# Designing a minibinder against a Rhynchospora BolA-like protein

A histidine sits on a helix of our target, the BolA-like protein from Rhynchospora, offering a partner both a ring to lean on and nitrogens to hydrogen-bond with. Facing it is a helical minibinder of 89 residues.

The target sequence, possibly one domain of the protein: MGVTKEEVETTLTSALKPTHLEVIDTSGGCGASFEVEIVSEQFEGKRLLERHRLVNTALAEQMKQIHALSIKKALTPAQWKPEDKPQE

The starting binder: SEEILEKIVEEIERMTPEELKELVKRIYREHEDEPYYPAESDEEEILLVLAYDIVNFLEKNEPGELEKVKEFAIKQARNIIEMYRLLQQ

Backbone model:
């Protein structure tokens, strides 16, 4: 049994309190692979490596079953504006 | 930038999955105990973040999915470089 999209969403919401969160199961619903877009004030003042560590640490229990996690975006709200958002 | 991405993709394509694994594990081991990364250049920072992500992938996928490491690495290089561009705004 894989990790559900909702479990990833709930865990990241609780740990990082994002203002924007998008989680996509890229394994066809099997819960083996996910892509994450996350915008959180908790990334303020942190370099990109630290942001990646925060996400992976928050999902530490889920990562035992997840085969691939791709962090597509890890930004602060100031870095994430609707008019500046790429369409991809 | 796009030039850095092209260099990273070309290097990854030239390596076997085993060579890529050994390289990123060496990079990761050299920096695993640092609470922050004192990068000397943008390219170095990008490579260290990429190495961190690849090591995490390998921890979940060895040995059965090692052949997928290059596809993952290229995907993450694109994501990291795009994020880096957004951080510079």
């Amino acid at each position: 049994m894989g990790v559900t999209k909702e479990e990833v969403e709930t865990t990241l919401t609780s740990a990082l309190k994002p203002t924007h969160l998008e989680v996509i199961d890229t394994s066809g619903g099997c819960g083996a692979s996910f892509e994450v877009e996350i915008v959180s004030e908790q990334f303020e003042g942190k370099r990109l490596l630290e942001r990646h560590r925060l996400v992976n640490t928050a999902l530490a229990e889920q990562m035992k079953q997840i085969h691939a996690l791709s962090i597509k975006k890890a930004l602060t709200p100031a870095q994430w504006k609707p008019e500046d958002k790429p369409q991809e | 930038s796009e030039e850095i991405l092209e260099k990273i993709v070309e290097e990854i394509e030239r390596m076997t999955p085993e060579e890529l694994k050994e390289l990123v594990k060496r990079i990761y081991r050299e920096h695993e105990d640092e609470p922050y990364y004192p990068a000397e250049s943008d390219e170095e920072e990008i490579l260290l973040v990429l190495a961190y992500d690849i090591v995490n992938f390998l921890e979940k996928n060895e040995p059965g999915e090692l052949e997928k490491v290059k596809e993952f690495a290229i995907k993450q290089a694109r994501n990291i470089i795009e994020m880096y561009r957004l951080l510079q705004q």

Every structure and outcome here is a computed view of the interface, not a laboratory measurement. Each mutant is built on the best design so far, the parent, and its changes are carried forward only if it replaces that parent.

## 1. E45D/I80V

Binder E45, on helix 3, forms a salt bridge with target R47, while I80, on helix 4, grazes target L48 and the histidine, H52. Relative to the parent, predicted binding deteriorates. No reliable pose emerges. Both side chains lose a carbon, which may cost reach or packing.

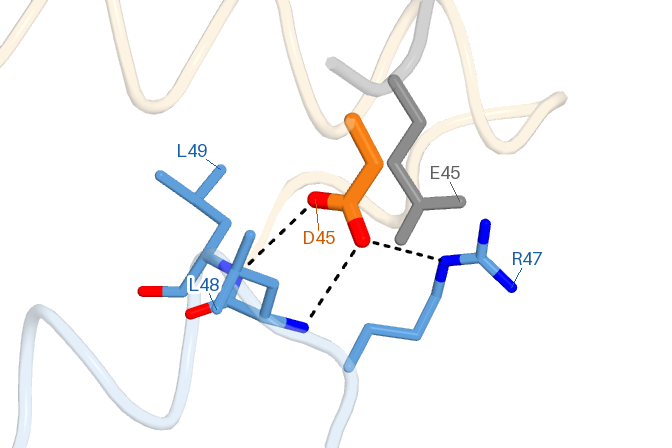
E45D beside target R47, L48 and L49, with the old side chain gray, the new one orange and target residues blue. Here and below, any dashes link polar atoms that lie close in one sampled model; the discussion ignores those that don't recur across predictions.

## 2. P35E/Y36V/V49F/Y52L

Binder loop residues P35 and Y36 make no lasting contact, while V49 and Y52 on helix 3 together cover target L48, L49, H52 and R53. This mutant is predicted to bind less avidly than the parent. Its placement is uncertain; phenylalanine may crowd the valine's space, or leucine may poorly replace the tyrosine ring.

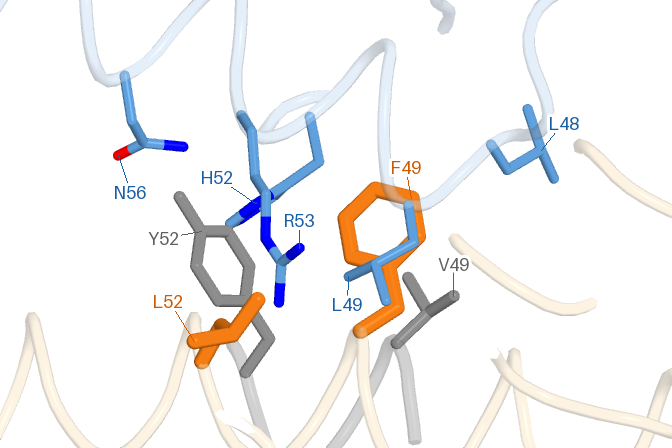
V49F and Y52L with target L48, L49, H52, R53 and N56.

## 3. D53S/E82D

Binder D53, on helix 3, hydrogen-bonds to target H52, and E82, on helix 4, has no steady partner. Grafting these changes onto the parent leaves its predicted grip about the same. The hydrogen bond goes, along with a few other contacts, but new bonds to target R53 and the L49 backbone may compensate.

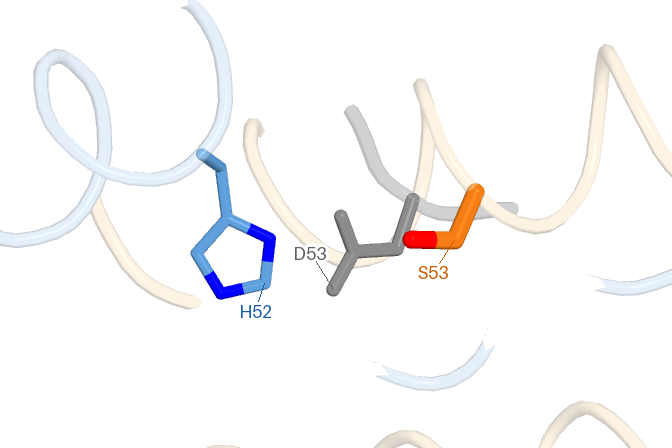
D53S with target H52.

## 4. Q76N

Binder Q76, on helix 4, rests against target S70 and hydrogen-bonds to it. It seems that Q76N is favorable to predicted binding, and it becomes the parent. N76 keeps the hydrogen bond with one methylene fewer. No new contact explains the gain, though a shorter amide may cost less to hold still.

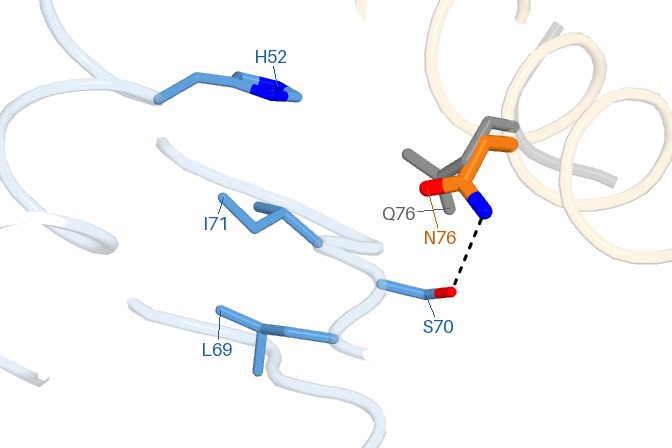
Q76N among target H52, L69, S70 and I71.

## 5. D53S/M83F

Binder D53 bonds to target H52, and M83, on helix 4, lies against target L48, K73 and A74. Against the parent, predicted binding deteriorates sharply. F83 touches more, adding target R51, K72 and L75, but binder Y52, K60 and N61 lose contacts. D53S was tolerated earlier, so I suspect the rigid ring shifts the binder, although it is not tested alone.

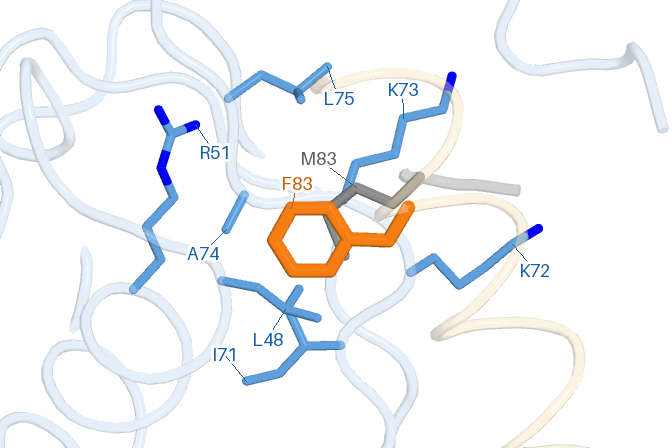
M83F with target L48, R51 and I71 through L75.

## 6. Y36R

Binder Y36 only brushes target R53 from its loop. The mutant is expected to bind about as well as the parent. R36 finds no lasting partner, suggesting that the tyrosine contributes little.

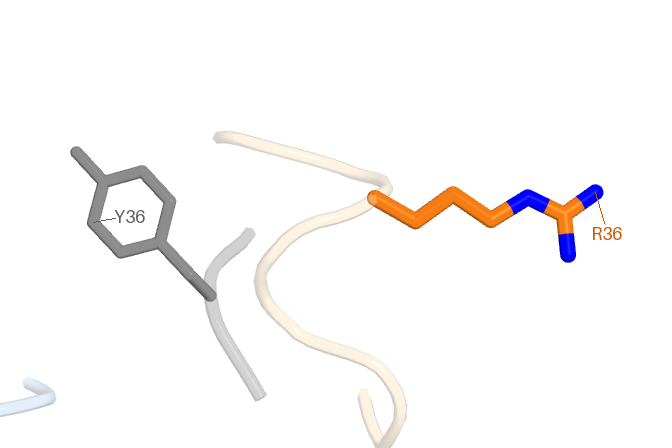
Y36R, with the old binder laid onto the new pose and no target residue close enough to draw.

## 7. Y36L/F57Y

Binder Y36 again starts at the edge of target R53, and F57, on helix 3, sits on target A68. Introducing the pair leaves the modelled grip essentially unchanged. L36 meets target E50 and R53, and Y57 keeps the ring contact. Binder E45 gains contacts while Y52 and K60 lose some, perhaps an even trade.

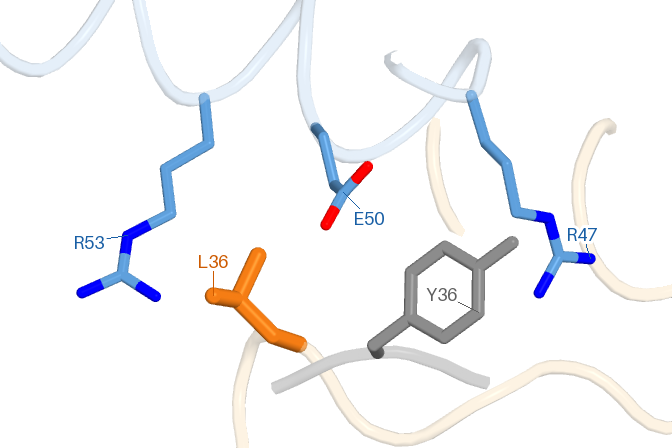
Y36L near target R47, E50 and R53.

## 8. V49Q/M83W

Binder V49 nestles against target L48, L49 and H52, and M83 against target L48, K73 and A74. The combination appears strongly unfavorable to predicted binding. It yields no trustworthy pose, so I can only infer that a polar amide suits the leucines poorly, that the indole is too bulky, or both.

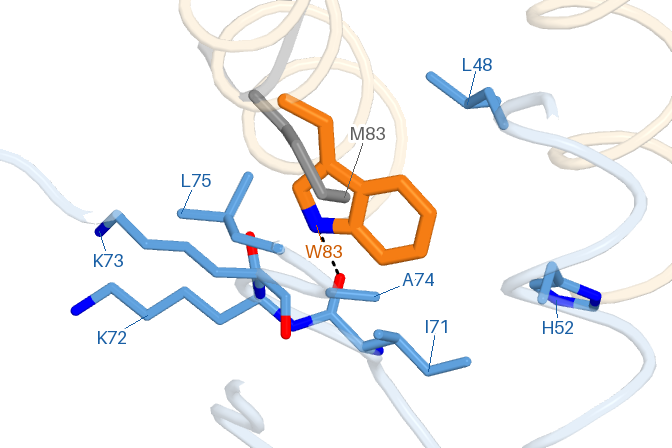
M83W with target L48, H52 and I71 through L75.

## 9. E34I/L48A/K60L/M83Q

Binder E34 and L48 skim target R53 and L49, respectively. Loop residue K60 lies on target M63 and H67, and M83 on target L48, K73 and A74. Predicted binding improves over the parent, and all four changes are carried forward.

Q83 hydrogen-bonds to target H52 and the backbone of target I71, K72 and A74, while L60 adds hydrophobic contact with target I66. The binder's backbone also gains bonds to target R53. Glutamine is about as slender as methionine but can both donate and accept hydrogen bonds, an attractive explanation that this mutant cannot isolate.

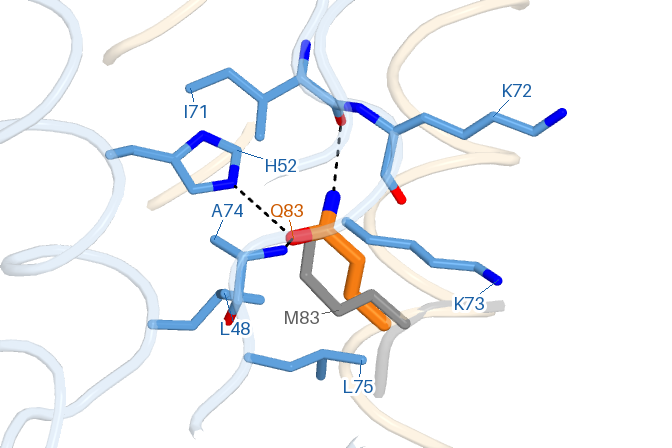
M83Q with target L48, H52 and I71 through L75.

## 10. A39P/Y52E/N56A/N79G

Binder A39 and N56 lightly touch target R47 and N56, respectively. Binder Y52 spans target L49, H52, R53 and N56, and N79 meets target K72. This mutant is predicted to bind less avidly than the parent. E52 gains a salt bridge to target R53 but covers less of the helix, and G79 loses contact. Lost packing, or a glycine loosening helix 4, may outweigh the new charge pair.

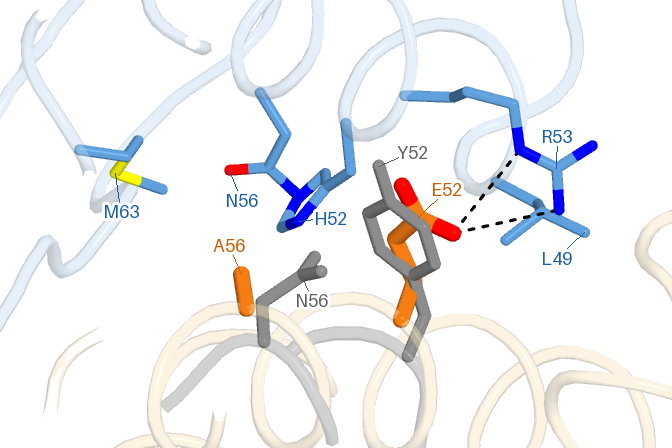
Y52E and N56A with target L49, H52, R53, N56 and M63.

## 11. L60T/K75Q/I80S/Q83R

Binder L60 contacts target M63, I66 and H67; binder K75 and I80 make only glancing contacts; and Q83 bonds to target H52 and nearby backbone. Grafting on these changes greatly loosens the parent's predicted grip. No dependable pose remains. Arginine cannot accept hydrogen bonds as glutamine does, and two hydrophobic side chains turn polar, so several causes are plausible.

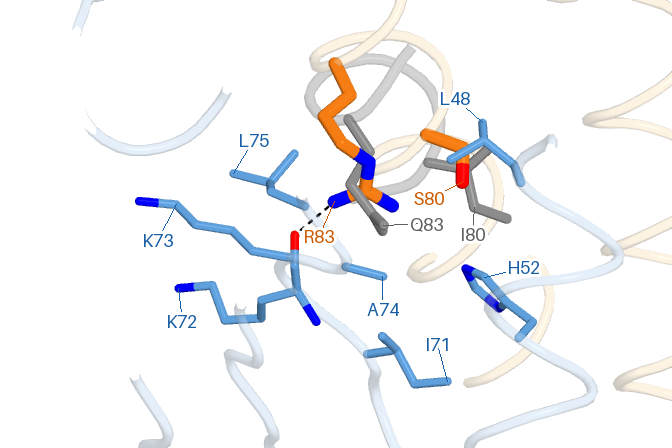
Q83R and I80S with target L48, H52 and I71 through L75.

## 12. Y52T

The ring of binder Y52 lies across target L49, H52, R53 and N56. Threonine here seems unfavorable to predicted binding. It only skims the target helix, and binder N61 loses its bonds to target H67. As a lone change, this suggests that the position needs the reach and breadth that tyrosine supplies.

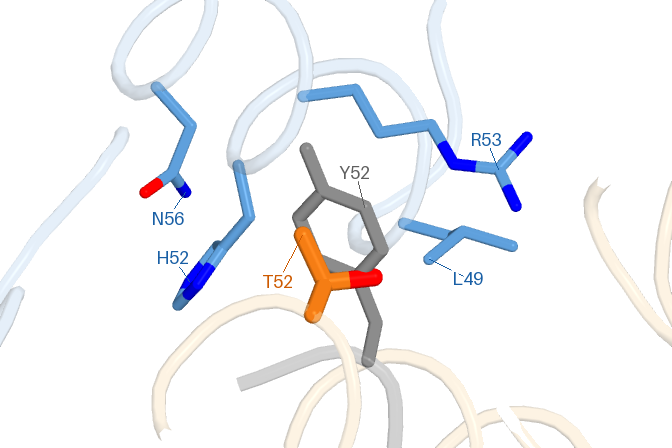
Y52T facing target L49, H52, R53 and N56.

## 13. N79F/L87I

On binder helix 4, N79 touches target K72 and L87 touches target L48. Modelled binding improves, making this the new parent. F79 spreads over target E35, S70, I71 and K72, and I87 adds target R51 and Q79, although binder E45 loses its salt bridge. Broader packing along the target's strands probably helps, and either change could be responsible.

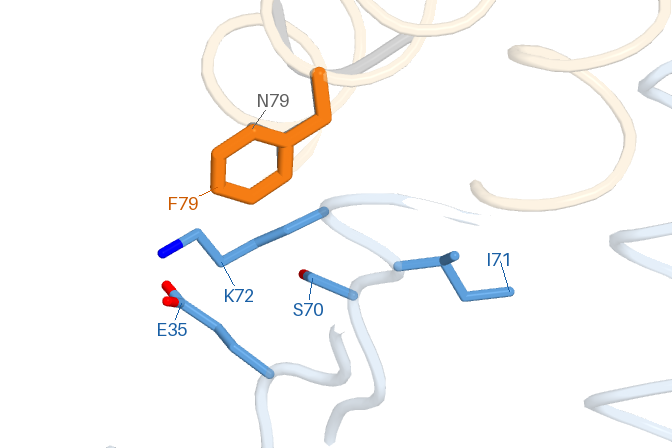
N79F with target E35, S70, I71 and K72.

## 14. I4A/R78K

Neither binder I4, on helix 1, nor R78, on helix 4, steadily touches the target. The mutant is expected to bind less avidly than the parent. The contacts are unchanged and offer no explanation; an effect on the binder's own fold is possible.

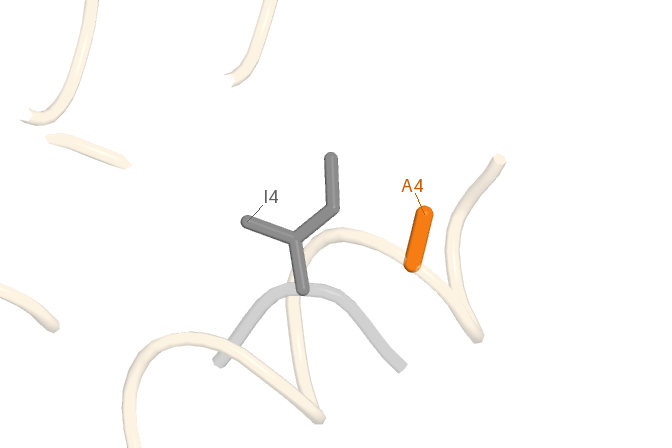
I4A, with no target residue near enough to draw.

## 15. F72M/L86E

On helix 4, binder F72 rests on target A68, and L86 on target L75. Making both changes loosens the predicted grip severely. Those contacts survive, and E86 even pairs with target K73, but binder Q83 loses its bond to the target A74 backbone. Placing a carboxylate against leucine may be costly, as may losing the ring at 72.

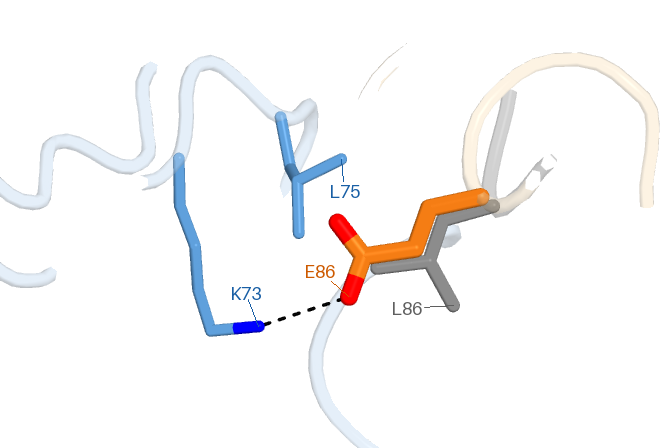
L86E beside target K73 and L75.

## 16. H31D/P38V/F72Y/N76M

The backbone of binder H31, on helix 2, bonds to target R53, and P38 grazes target R47. Binder F72 covers target A68, and N76 bonds to target S70. The set appears unfavorable to predicted binding. D31 and V38 lose contact, Y72 bonds to the target L69 backbone, and M76 touches target S70 without a hydrogen bond. The lost polar contacts may outweigh the new one.

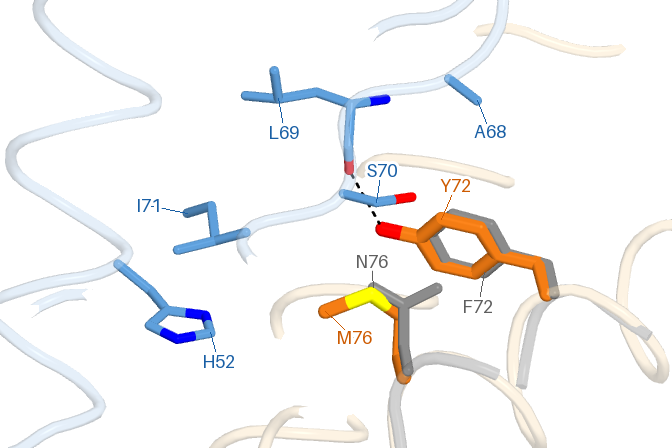
N76M and F72Y with target H52 and A68 through I71.

## 17. I34K/L58M

Binder loop residues I34 and L58 have no stable contact with the target. Predicted binding improves relative to the parent, and both changes are kept. K34 just reaches target R53, and M58 target H67 and A68. Elsewhere, binder E45 regains its salt bridge and Y52 bonds to target N56, while binder F57 and L60 shed some packing. The benefit may therefore be indirect, through a reseating of helix 3.

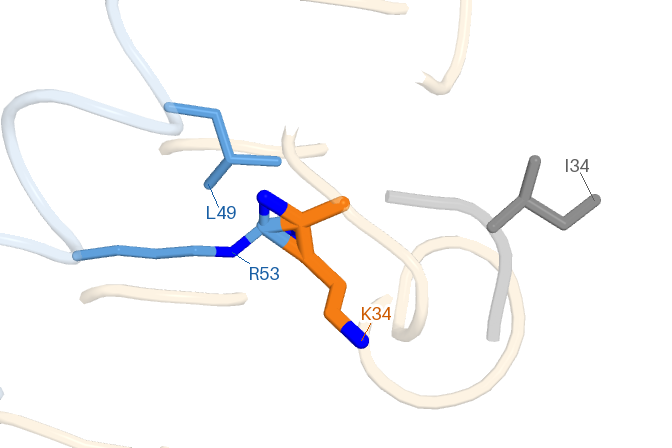
I34K with target L49 and R53, the old binder laid onto the new pose.

## 18. V24L

Binder V24, on helix 2, makes no sustained target contact. The mutant is predicted to bind far less avidly than the parent. L24 has no steady contact either, yet helix 3 loses interactions with target V55 and N56. The extra carbon may disturb the internal packing that positions that helix.

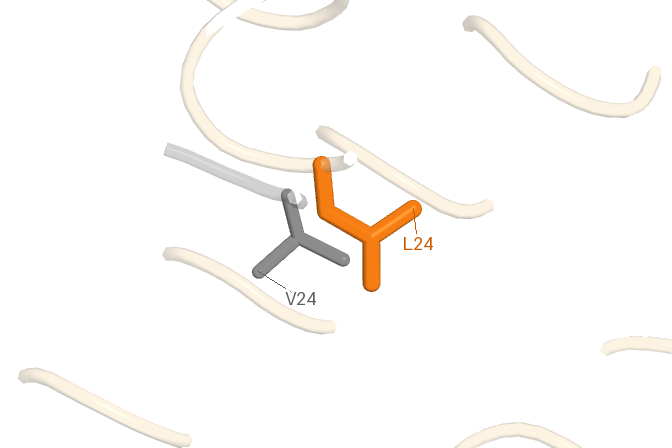
V24L, with no target residue within drawing range.

## What this target wants

The best design is mutant 17, which is predicted to bind far better than the start and carries I34K/L48A/L58M/K60L/Q76N/N79F/M83Q/L87I.

Its sequence: SEEILEKIVEEIERMTPEELKELVKRIYREHEDKPYYPAESDEEEILAVLAYDIVNFMELNEPGELEKVKEFAIKNARFIIEQYRLIQQ

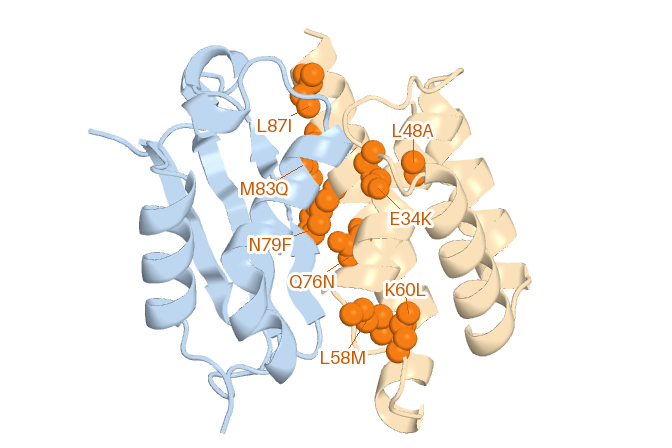
The final complex, target pale blue and binder pale orange, with side chains that differ from the start as orange spheres.

Along the target's H52 helix, the predictions favor a compact hydrophobic residue at binder position 49, a broad tyrosine at 52, and glutamate at 45 within reach of target R47. Binder F57 bridges from this helix to target L69 and I71.

Along the target's strands, they favor a mix of amides and nonpolar groups from helix 4: a short amide at 76 for target S70, glutamine at 83 for target H52 and the neighboring backbone, phenylalanines at 72 and 79, and aliphatic residues at 86 and 87. Of these preferences, only those at 52 and 76 rest on single changes.

Designs fare worse in the predictions when they include a ring or arginine at 83, or trade packing at 52 or 86 for a salt bridge. Added bulk at 24 is also disfavored, a reminder that a residue can matter without steadily touching the target.